The target is a C-type lectin domain-containing protein from Oryzias: MKPESKPCSIFVYHSFKGKRCPEGWMRFGSSCYSKSTGNRTWIDSRSFCQFVRSDLLVVNSKEEQEFVSTLNQNAESWIGLYVQWSSQKHEWKWVDGSPLTEPFWDEGISKDPYYNDAVFLSAQGKLTQQNKGFNRNWICEKQTKL

The starting antibody Fv, numbered sequentially along each chain: VH: QVQLQESGPGLVKPSETLSLTCTVSGFTSKHFRLHWVRQAPGKGLEWLGVIDYLGEKKYNTPFTSRLTISVDTSKNQFSLKLSSVTAADTAVYYCARLKGSYLEHWGQGTLVTVSS VL: EIVLTQSPDFQSVTPKEKVTITCRASQSVEPALHWYQQKPDQSPKLLIKHASTLVSGIPSRFSGSGSGTDFTLTINSLEAEDAATYYCQQGYGVSVTFGQGTKLEIK

A model of the two together, with the target as the first chain:
Amino acid sequence: MKPESKPCSIFVYHSFKGKRCPEGWMRFGSSCYSKSTGNRTWIDSRSFCQFVRSDLLVVNSKEEQEFVSTLNQNAESWIGLYVQWSSQKHEWKWVDGSPLTEPFWDEGISKDPYYNDAVFLSAQGKLTQQNKGFNRNWICEKQTKL
Amino acid sequence: QVQLQESGPGLVKPSETLSLTCTVSGFTSKHFRLHWVRQAPGKGLEWLGVIDYLGEKKYNTPFTSRLTISVDTSKNQFSLKLSSVTAADTAVYYCARLKGSYLEHWGQGTLVTVSS
Amino acid sequence: EIVLTQSPDFQSVTPKEKVTITCRASQSVEPALHWYQQKPDQSPKLLIKHASTLVSGIPSRFSGSGSGTDFTLTINSLEAEDAATYYCQQGYGVSVTFGQGTKLEIK
Repeated sequence: MKPESKPCSIFVYHSFKGKRCPEGWMRFGSSCYSKSTGNRTWIDSRSFCQFVRSDLLVVNSKEEQEFVSTLNQNAESWIGLYVQWSSQKHEWKWVDGSPLTEPFWDEGISKDPYYNDAVFLSAQGKLTQQNKGFNRNWICEKQTKL
Repeated sequence: QVQLQESGPGLVKPSETLSLTCTVSGFTSKHFRLHWVRQAPGKGLEWLGVIDYLGEKKYNTPFTSRLTISVDTSKNQFSLKLSSVTAADTAVYYCARLKGSYLEHWGQGTLVTVSS
Repeated sequence: EIVLTQSPDFQSVTPKEKVTITCRASQSVEPALHWYQQKPDQSPKLLIKHASTLVSGIPSRFSGSGSGTDFTLTINSLEAEDAATYYCQQGYGVSVTFGQGTKLEIK
């Protein structure tokens, strides 16, 4: 059983599968998500996610972006996209090593980024770059348990 | 190709507010980050603060109570206001564009003298 | 706050000699350390970026080295036009800071 939408009435199935997400985390597809209530720098936000056996959000699809925008509820939240600066080369990198793909380039992200930048999800659900040193909410993601 | 131009009054009386504008040409981007730096006569460079195209800003600690930096992206204009000035605020004021982690483009600077 | 300390504050040197200016950071600034030249009544001019990358148009007698907290600007075979004040600058975080400056004069 996969619960596609959870916010309405919640009691509907009596078959007992193991839990798919930790308590307090939201499920979408094969992943679990948690939005912070506090604010931290990008580095500290990532450290928090890793401490709870996760990492910062990686957006793999437009459907996922729409879901996390709803979770974000008008906040500005750090996600797992950052500038890797090595060998004199600026490269946007997801925390899982995935490449940034064409549908996610928008007005908020520059191909000539600043050295110490990362990306947050804006109140309007747009990917937006900023220096890692600013404090924002954050979103952690981990895979569902079998 | 990017040009920055500081402007404002060259003379300000003590206790008043110093007000400067930096106009940017040759570059239009929602990723622009502008720094303000000053240099008192015969002294070194002193960083004042930074503002980005989103209006997010950071001030150098000694100035947090007196400094206001703002941006009008529709006019490519950045403003600096420094309140309650004294003779110690006499300096050449620069605006400069950040690229990567260094200040690549500088305005020519404008001297502001604080004197009765 | 990251503090940059340059050495020396002032140096009088003979033309054609080698000049070394150091910059020490209070914490690692990897590799966001940059060098500027400023002549009287002019804006600062970027010479070296990322510790060691020479900016296009800057003479090859200028070089930079270092990592972590310790950085060096070197002028090989000083020319008369190199009389100026030199600054290091860090851009590691949101804030930018400068060293106090090193003034070079030619004998």

All structures and binding effects here are computed, and would need confirming by experiment.

Light Glu30 hydrogen-bonds through its backbone to target Tyr115. If the light Glu30→Asp variant were built, would it bind better than its parent, the starting design?

Prediction: Probably not; they would be about even, so the parent stays. Asp keeps the bond, as expected for a contact that does not use the side chain. Elsewhere, heavy Lys30 loses its hydrogen bond to target Glu107.

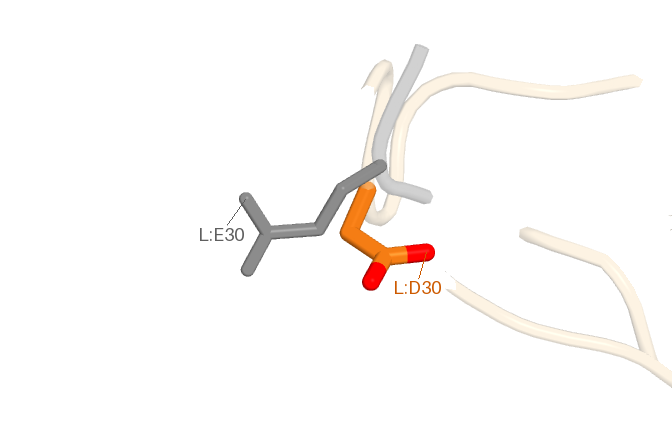
Light Glu30→Asp, with the old side chain gray and the new one orange; target residues, blue in close-ups, are too distant to appear here. These views use one predicted model apiece and draw its polar contacts as dashes; a bond that most other predictions lack is treated as absent in the text.

Heavy Leu98 rests against target Tyr114. Is the binder improved by heavy Leu98→Trp?

Prediction: It appears not; computed binding worsens, and Leu stays. Despite its size, Trp only grazes Tyr114, and heavy Arg33 loses its backbone hydrogen bond to that tyrosine. The bulky ring may disturb the surrounding loops.

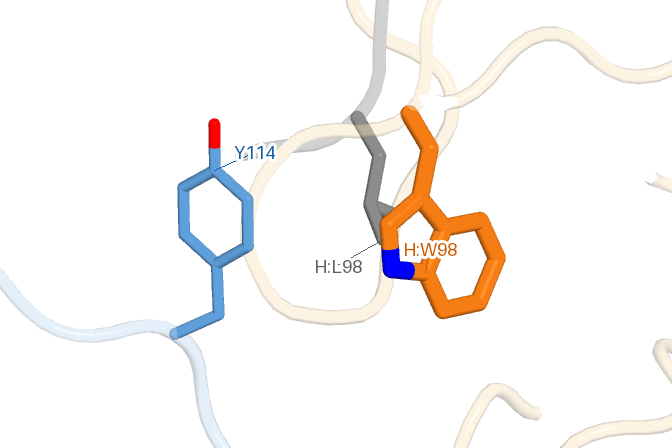
Heavy Leu98→Trp beside target Tyr114.

Heavy His31 lies against target Gly108, Ile109, Ser110 and Gln129, hydrogen-bonds to the backbone of target Glu107, and uses its own backbone to bond to target Tyr114. How does heavy His31→Asn affect complex formation?

Prediction: Complex formation is expected to be disfavoured, so the mutation is dropped. Asn touches and bonds to Tyr114 and Gln129 but gives up the stretch from Glu107 to Ser110. Heavy Lys30, Arg33 and Leu98 each lose a contact too. Probably nothing in this variant makes up for those losses.

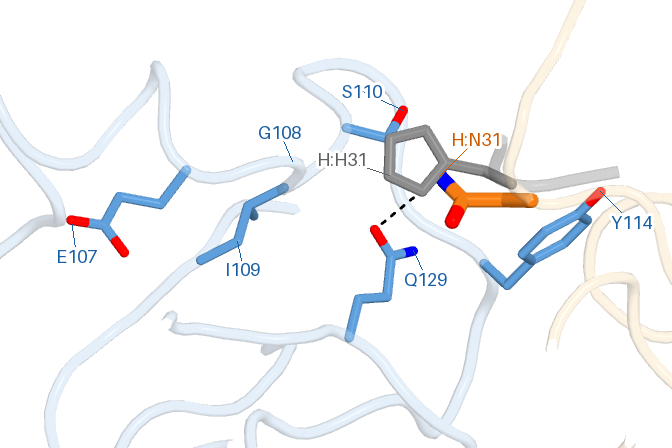
Heavy His31→Asn with target Glu107 to Ser110, Tyr114 and Gln129.

Heavy Arg33 forms a salt bridge with target Asp117, hydrogen-bonds to target Gln130, and both touches and bonds to target Tyr114. Heavy Lys99 only brushes target Asp112 and Tyr114. Is heavy Arg33→His/Lys99→Arg likely to make the binder stickier?

Prediction: No, it is modelled as far less sticky, with no reliable bound arrangement, and the parent stays. His is shorter than Arg and mostly uncharged, so a lost salt bridge is a plausible cause, though neither mutation is tested alone.

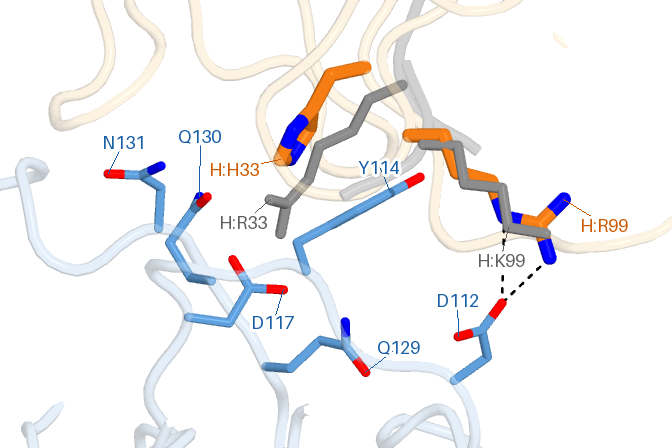
Heavy Arg33→His/Lys99→Arg near target Asp112, Tyr114, Asp117 and Gln130.

Heavy Lys30 touches target Glu107 and bonds to its backbone, while heavy Arg33 pairs with target Asp117. Would a heavy Lys30→His/Arg33→Leu variant beat the parent at binding?

Prediction: Probably not; it is expected to fall far short and is set aside. No dependable complex emerges. Leu can supply neither the charge nor the side-chain hydrogen bonds of Arg. Suspicion again falls on losing Arg33, although His30 may contribute.

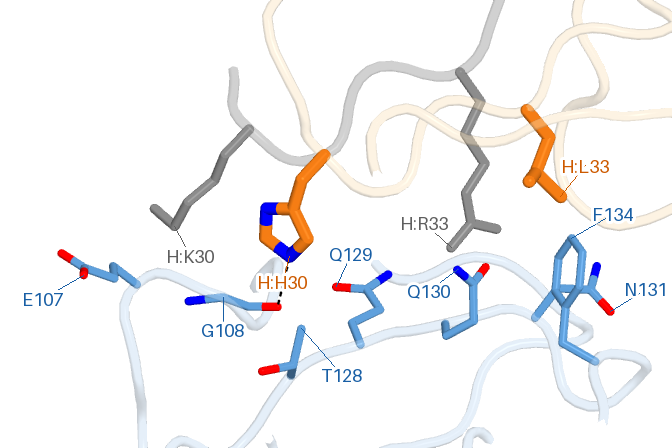
Heavy Lys30→His/Arg33→Leu near target Glu107, Gly108, Gln130 and Phe134.

Heavy His31 lines target Glu107 to Ser110, and heavy Gly100 skims target Tyr114 and Tyr115. Heavy Glu56 bonds to target Gln130, touches target Phe134 and forms a salt bridge with target Arg136. Is the binder improved by heavy His31→Asn/Glu56→Gln/Gly100→Phe?

Prediction: It appears not; computed binding worsens sharply, and the parent stays. The binder cannot be placed with confidence. Asn31 is already unfavourable alone, Gln removes the charge facing Arg136, and Phe may crowd the tyrosines, but their shares cannot be separated.

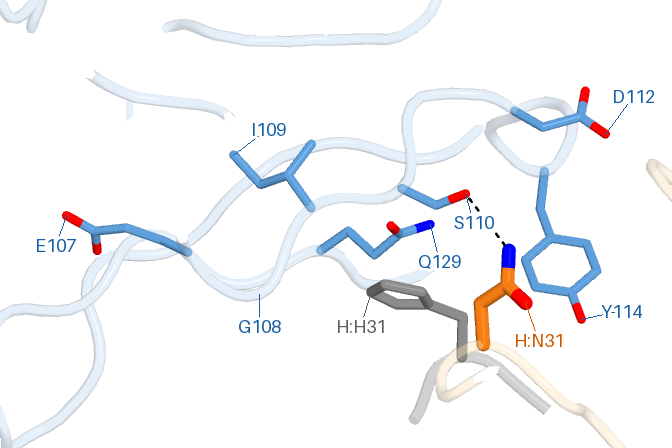
Heavy His31→Asn with target Glu107 to Ser110, Asp112, Tyr114 and Gln129.

Heavy Ser101 and light Pro31 both lean on target Tyr115. What does heavy Ser101→Gly/light Pro31→Gln do to complex formation?

Prediction: It is expected to be essentially unaffected, so the parent stays. Gly101 only brushes target Tyr114, while light Gln31 touches and hydrogen-bonds to target Trp85. The heavy chain gains contacts with target Gly108, Thr128 and Gln129 but loses a bond to Tyr114. Gains and losses seem to cancel.

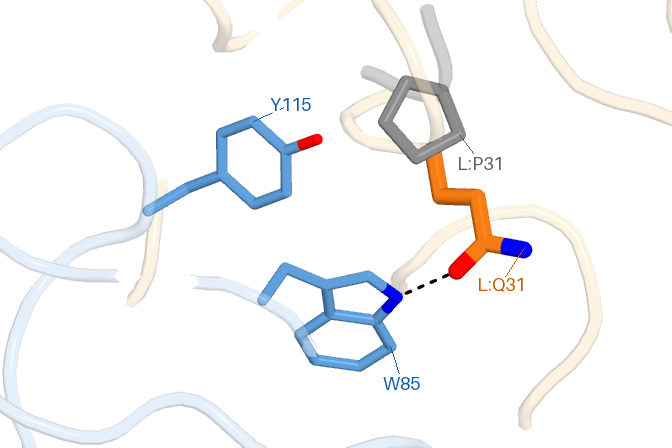
Light Pro31→Gln with target Trp85 and Tyr115.

Light Val94 sits against target Asn131, Gly133 and Phe134, while heavy His31 contacts the target loop around Ile109. Is heavy His31→Asn/light Val94→Thr likely to make the binder stickier?

Prediction: No, it is modelled as far less sticky, with no trustworthy binding geometry, so neither mutation is kept. The result is worse than with Asn31 alone, suggesting that Thr adds harm, perhaps by bringing a hydroxyl to a contact that prefers a nonpolar group.

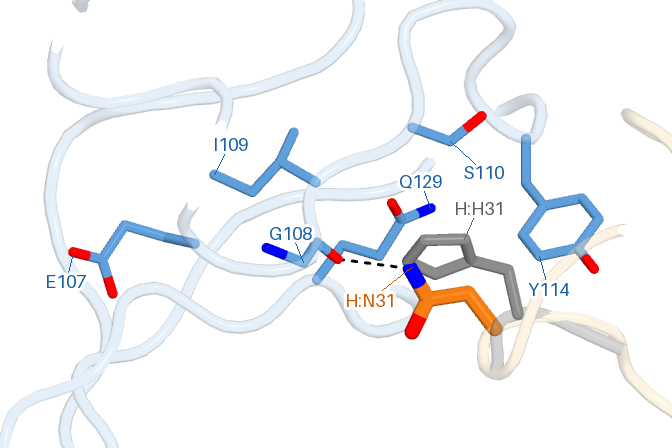
Heavy His31→Asn beside target Glu107 to Ser110, Tyr114 and Gln129.

Heavy His31 lines target Glu107 to Ser110, heavy Asp52 hydrogen-bonds to target Gln130, and light Tyr92 bonds through its backbone to target Asn116. Would a heavy His31→Ser/heavy Asp52→Leu/light Tyr92→Ser variant outbind the parent?

Prediction: Probably not; it is expected to fall far short and is discarded. No convincing complex is found. Leu cannot replace the Asp bond to Gln130, which may matter, but any of the three mutations could contribute.

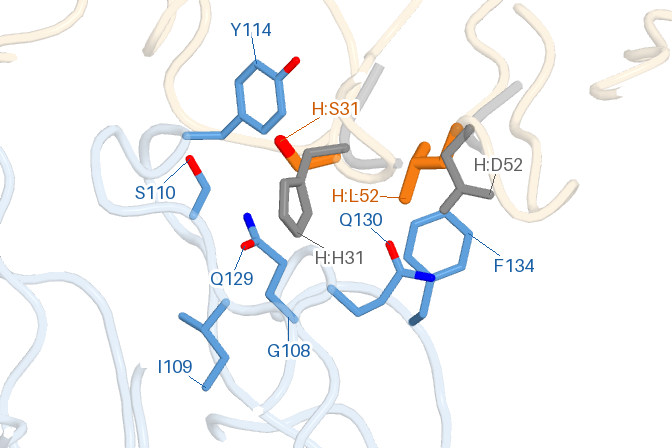
Heavy His31→Ser/Asp52→Leu near target Gly108 to Ser110, Tyr114, Gln129 and Gln130.

Heavy Phe32 grazes target Tyr114, light Glu30 bonds through its backbone to target Tyr115, and light His50 rests on target Trp85. Is the binder improved by heavy Phe32→Val/light Glu30→Met/light His50→Leu?

Prediction: It appears not; computed binding hardly changes, and the parent stays. Each new residue keeps its predecessor's contact, though heavy Lys30 and His31 each lose one. Glancing, backbone and simple packing contacts may tolerate different side chains.

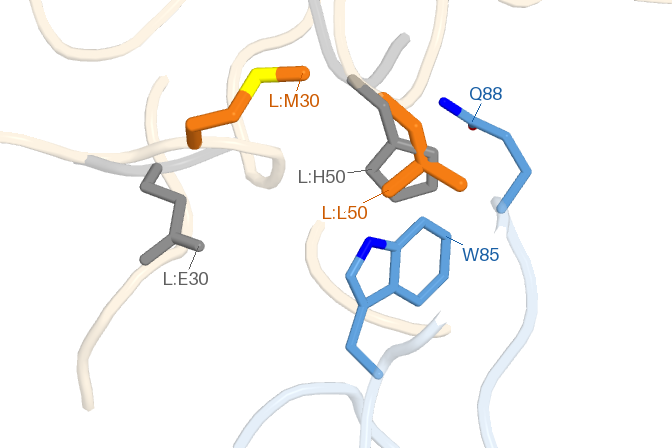
Light Glu30→Met/His50→Leu near target Trp85 and Gln88.

Heavy His31 contacts target Glu107 to Ser110, Tyr114 and Gln129, heavy Lys57 skims target Phe134, and light Pro31 rests on target Tyr115. How does heavy His31→Ala/heavy Lys57→Tyr/light Pro31→Phe affect complex formation?

Prediction: Complex formation is expected to be favoured, and this variant becomes the parent. Heavy Ala31 keeps only the backbone bond to Tyr114, Tyr57 still skims Phe134, and light Phe31 meets target Ser87. Light Glu30 gains a hydrogen bond to Tyr115, while heavy Lys30 leaves Glu107. These contacts do not clearly explain the gain, and no single mutation can be credited, but His31 is evidently dispensable in this combination.

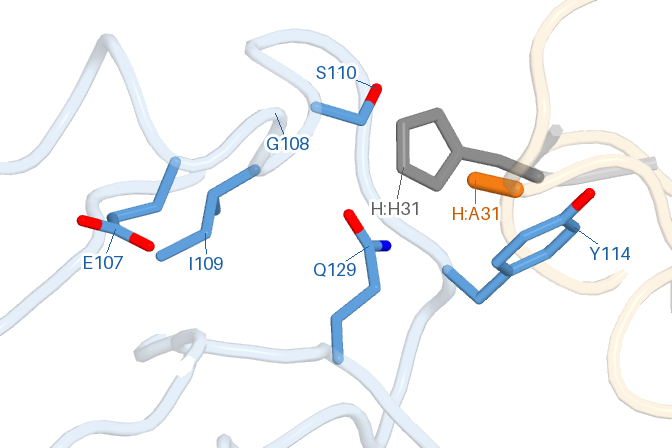
Heavy His31→Ala with target Glu107 to Ser110, Tyr114 and Gln129.

In this parent, heavy Gly100 shares a backbone-to-backbone hydrogen bond with target Tyr115. Is heavy Gly100→Ser likely to make the binder stickier?

Prediction: Yes, it is modelled as stickier, and Ser is carried forward. The bond persists and heavy Lys30 touches target Glu107 again, although heavy Arg33 loses its backbone bond to target Tyr114 and light Tyr92 leaves Tyr115. The contacts give no clear explanation; Ser, less flexible than Gly, may steady the loop without crowding it.

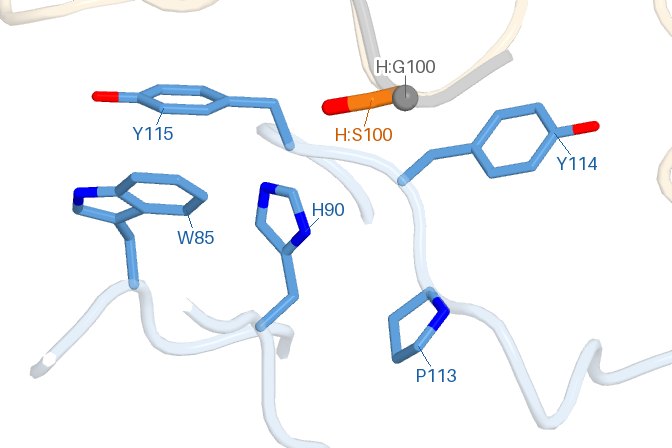
Heavy Gly100→Ser with target Trp85, His90 and Pro113 to Tyr115.

Light Tyr92 lies against target Asn116 and uses its backbone to bond to it. Would a light Tyr92→Leu variant beat the parent at binding?

Prediction: Probably not; they are expected to be about even, so Tyr stays. Leu loses the packing but keeps the bond, suggesting that the ring adds little.

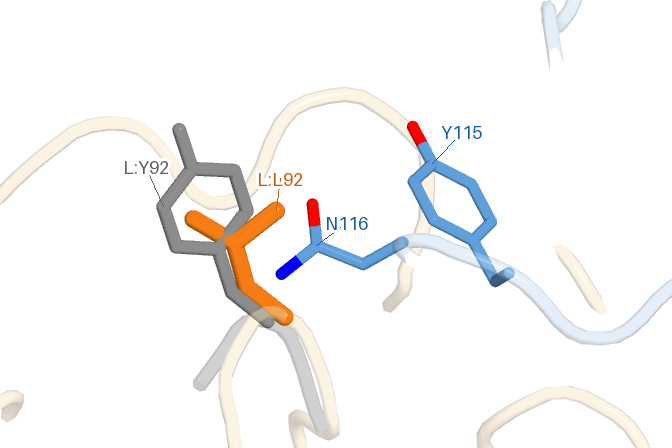
Light Tyr92→Leu beside target Tyr115 and Asn116.

Heavy Arg33 pairs with target Asp117 and rests on target Tyr114, which heavy Arg97 just reaches. Heavy Ser101 touches target Tyr115. Is the binder improved by heavy Arg33→Lys/Arg97→Tyr/Ser101→His?

Prediction: It appears not; computed binding worsens greatly, no reliable complex emerges, and the parent stays. Lys keeps the charge but lacks the reach and flat, multiply bonding tip of Arg. Charge alone may be insufficient, though the two new rings could also be responsible.

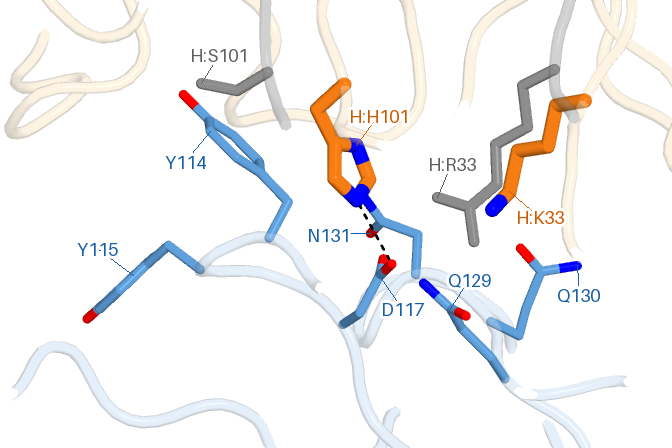
Heavy Arg33→Lys/Ser101→His near target Tyr114, Tyr115, Asp117 and Gln130.

Heavy Glu56 contacts target Gln130, Phe134 and Arg136, and heavy Lys99 now forms a salt bridge with target Asp112. What does heavy Glu56→Asp/Lys99→Tyr do to complex formation?

Prediction: It is expected to be favoured, making this variant the parent. Asp56 keeps the Glu contacts, including the salt bridge, while Tyr99 trades Asp112 for packing against target Tyr114, from which heavy Leu98 eases away. Heavy Leu54 gains target Phe120 and Thr128, and heavy Lys30 bonds to target Gly108. The shorter acid may draw its loop closer and the ring may suit Tyr114, but neither effect is isolated.

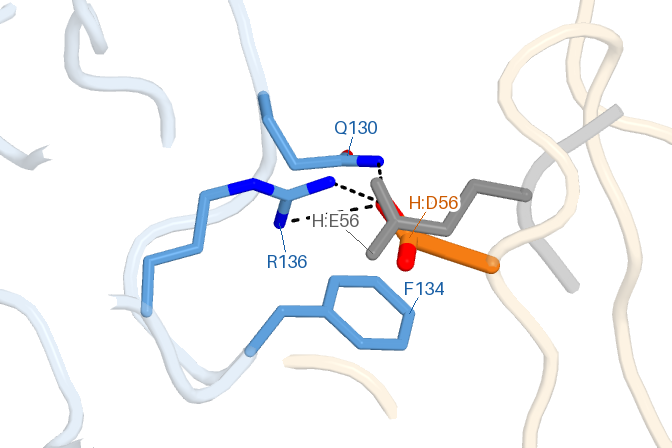
Heavy Glu56→Asp with target Gln130, Phe134 and Arg136.

Heavy Leu98 now only grazes target Tyr114, while heavy Tyr99 lies against it. Is heavy Leu98→Phe/Tyr99→Gln likely to make the binder stickier?

Prediction: No, it is modelled as less sticky, and the parent stays. Phe98 meets Tyr114 and Gln99 hydrogen-bonds to target Asp112, but heavy Arg97 and Ser100 lose contacts with Tyr114. Despite some gains at heavy Lys30 and Ala31, the fit around that tyrosine may be poorer.

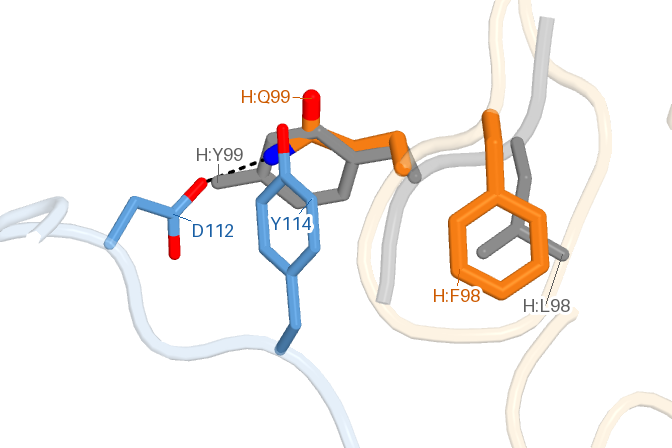
Heavy Leu98→Phe/Tyr99→Gln with target Asp112 and Tyr114.

The best design, predicted to bind far better than the start, carries heavy His31→Ala/Glu56→Asp/Lys57→Tyr/Lys99→Tyr/Gly100→Ser and light Pro31→Phe: VH: QVQLQESGPGLVKPSETLSLTCTVSGFTSKAFRLHWVRQAPGKGLEWLGVIDYLGDYKYNTPFTSRLTISVDTSKNQFSLKLSSVTAADTAVYYCARLYSSYLEHWGQGTLVTVSS VL: EIVLTQSPDFQSVTPKEKVTITCRASQSVEFALHWYQQKPDQSPKLLIKHASTLVSGIPSRFSGSGSGTDFTLTINSLEAEDAATYYCQQGYGVSVTFGQGTKLEIK

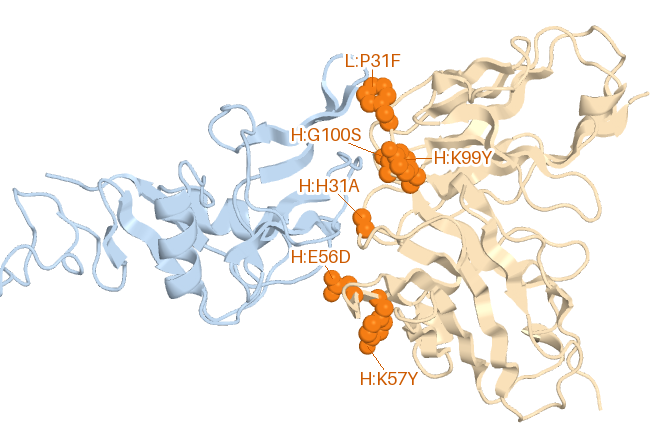
The final complex, with the target pale blue, the binder pale orange and the side chains that differ from the start as orange spheres.

The predictions favour a binder that surrounds target Tyr114 and Tyr115, here with heavy Arg97, aromatic heavy Tyr99 and light Phe31, and small serines at heavy 100 and 101. Of the retained mutations, only Ser100 is shown to help by itself. They also favour keeping heavy Arg33 opposite target Asp117, heavy Asp52 at target Gln130, an acid at heavy 56 opposite target Arg136, and nonpolar light Val94 against target Phe134, although this evidence comes from combined mutations. Light 30, 50 and 92 appear more tolerant. The changes to avoid are replacing heavy Arg33, removing those acids, and putting Asn at heavy 31 or bulky rings at heavy 98.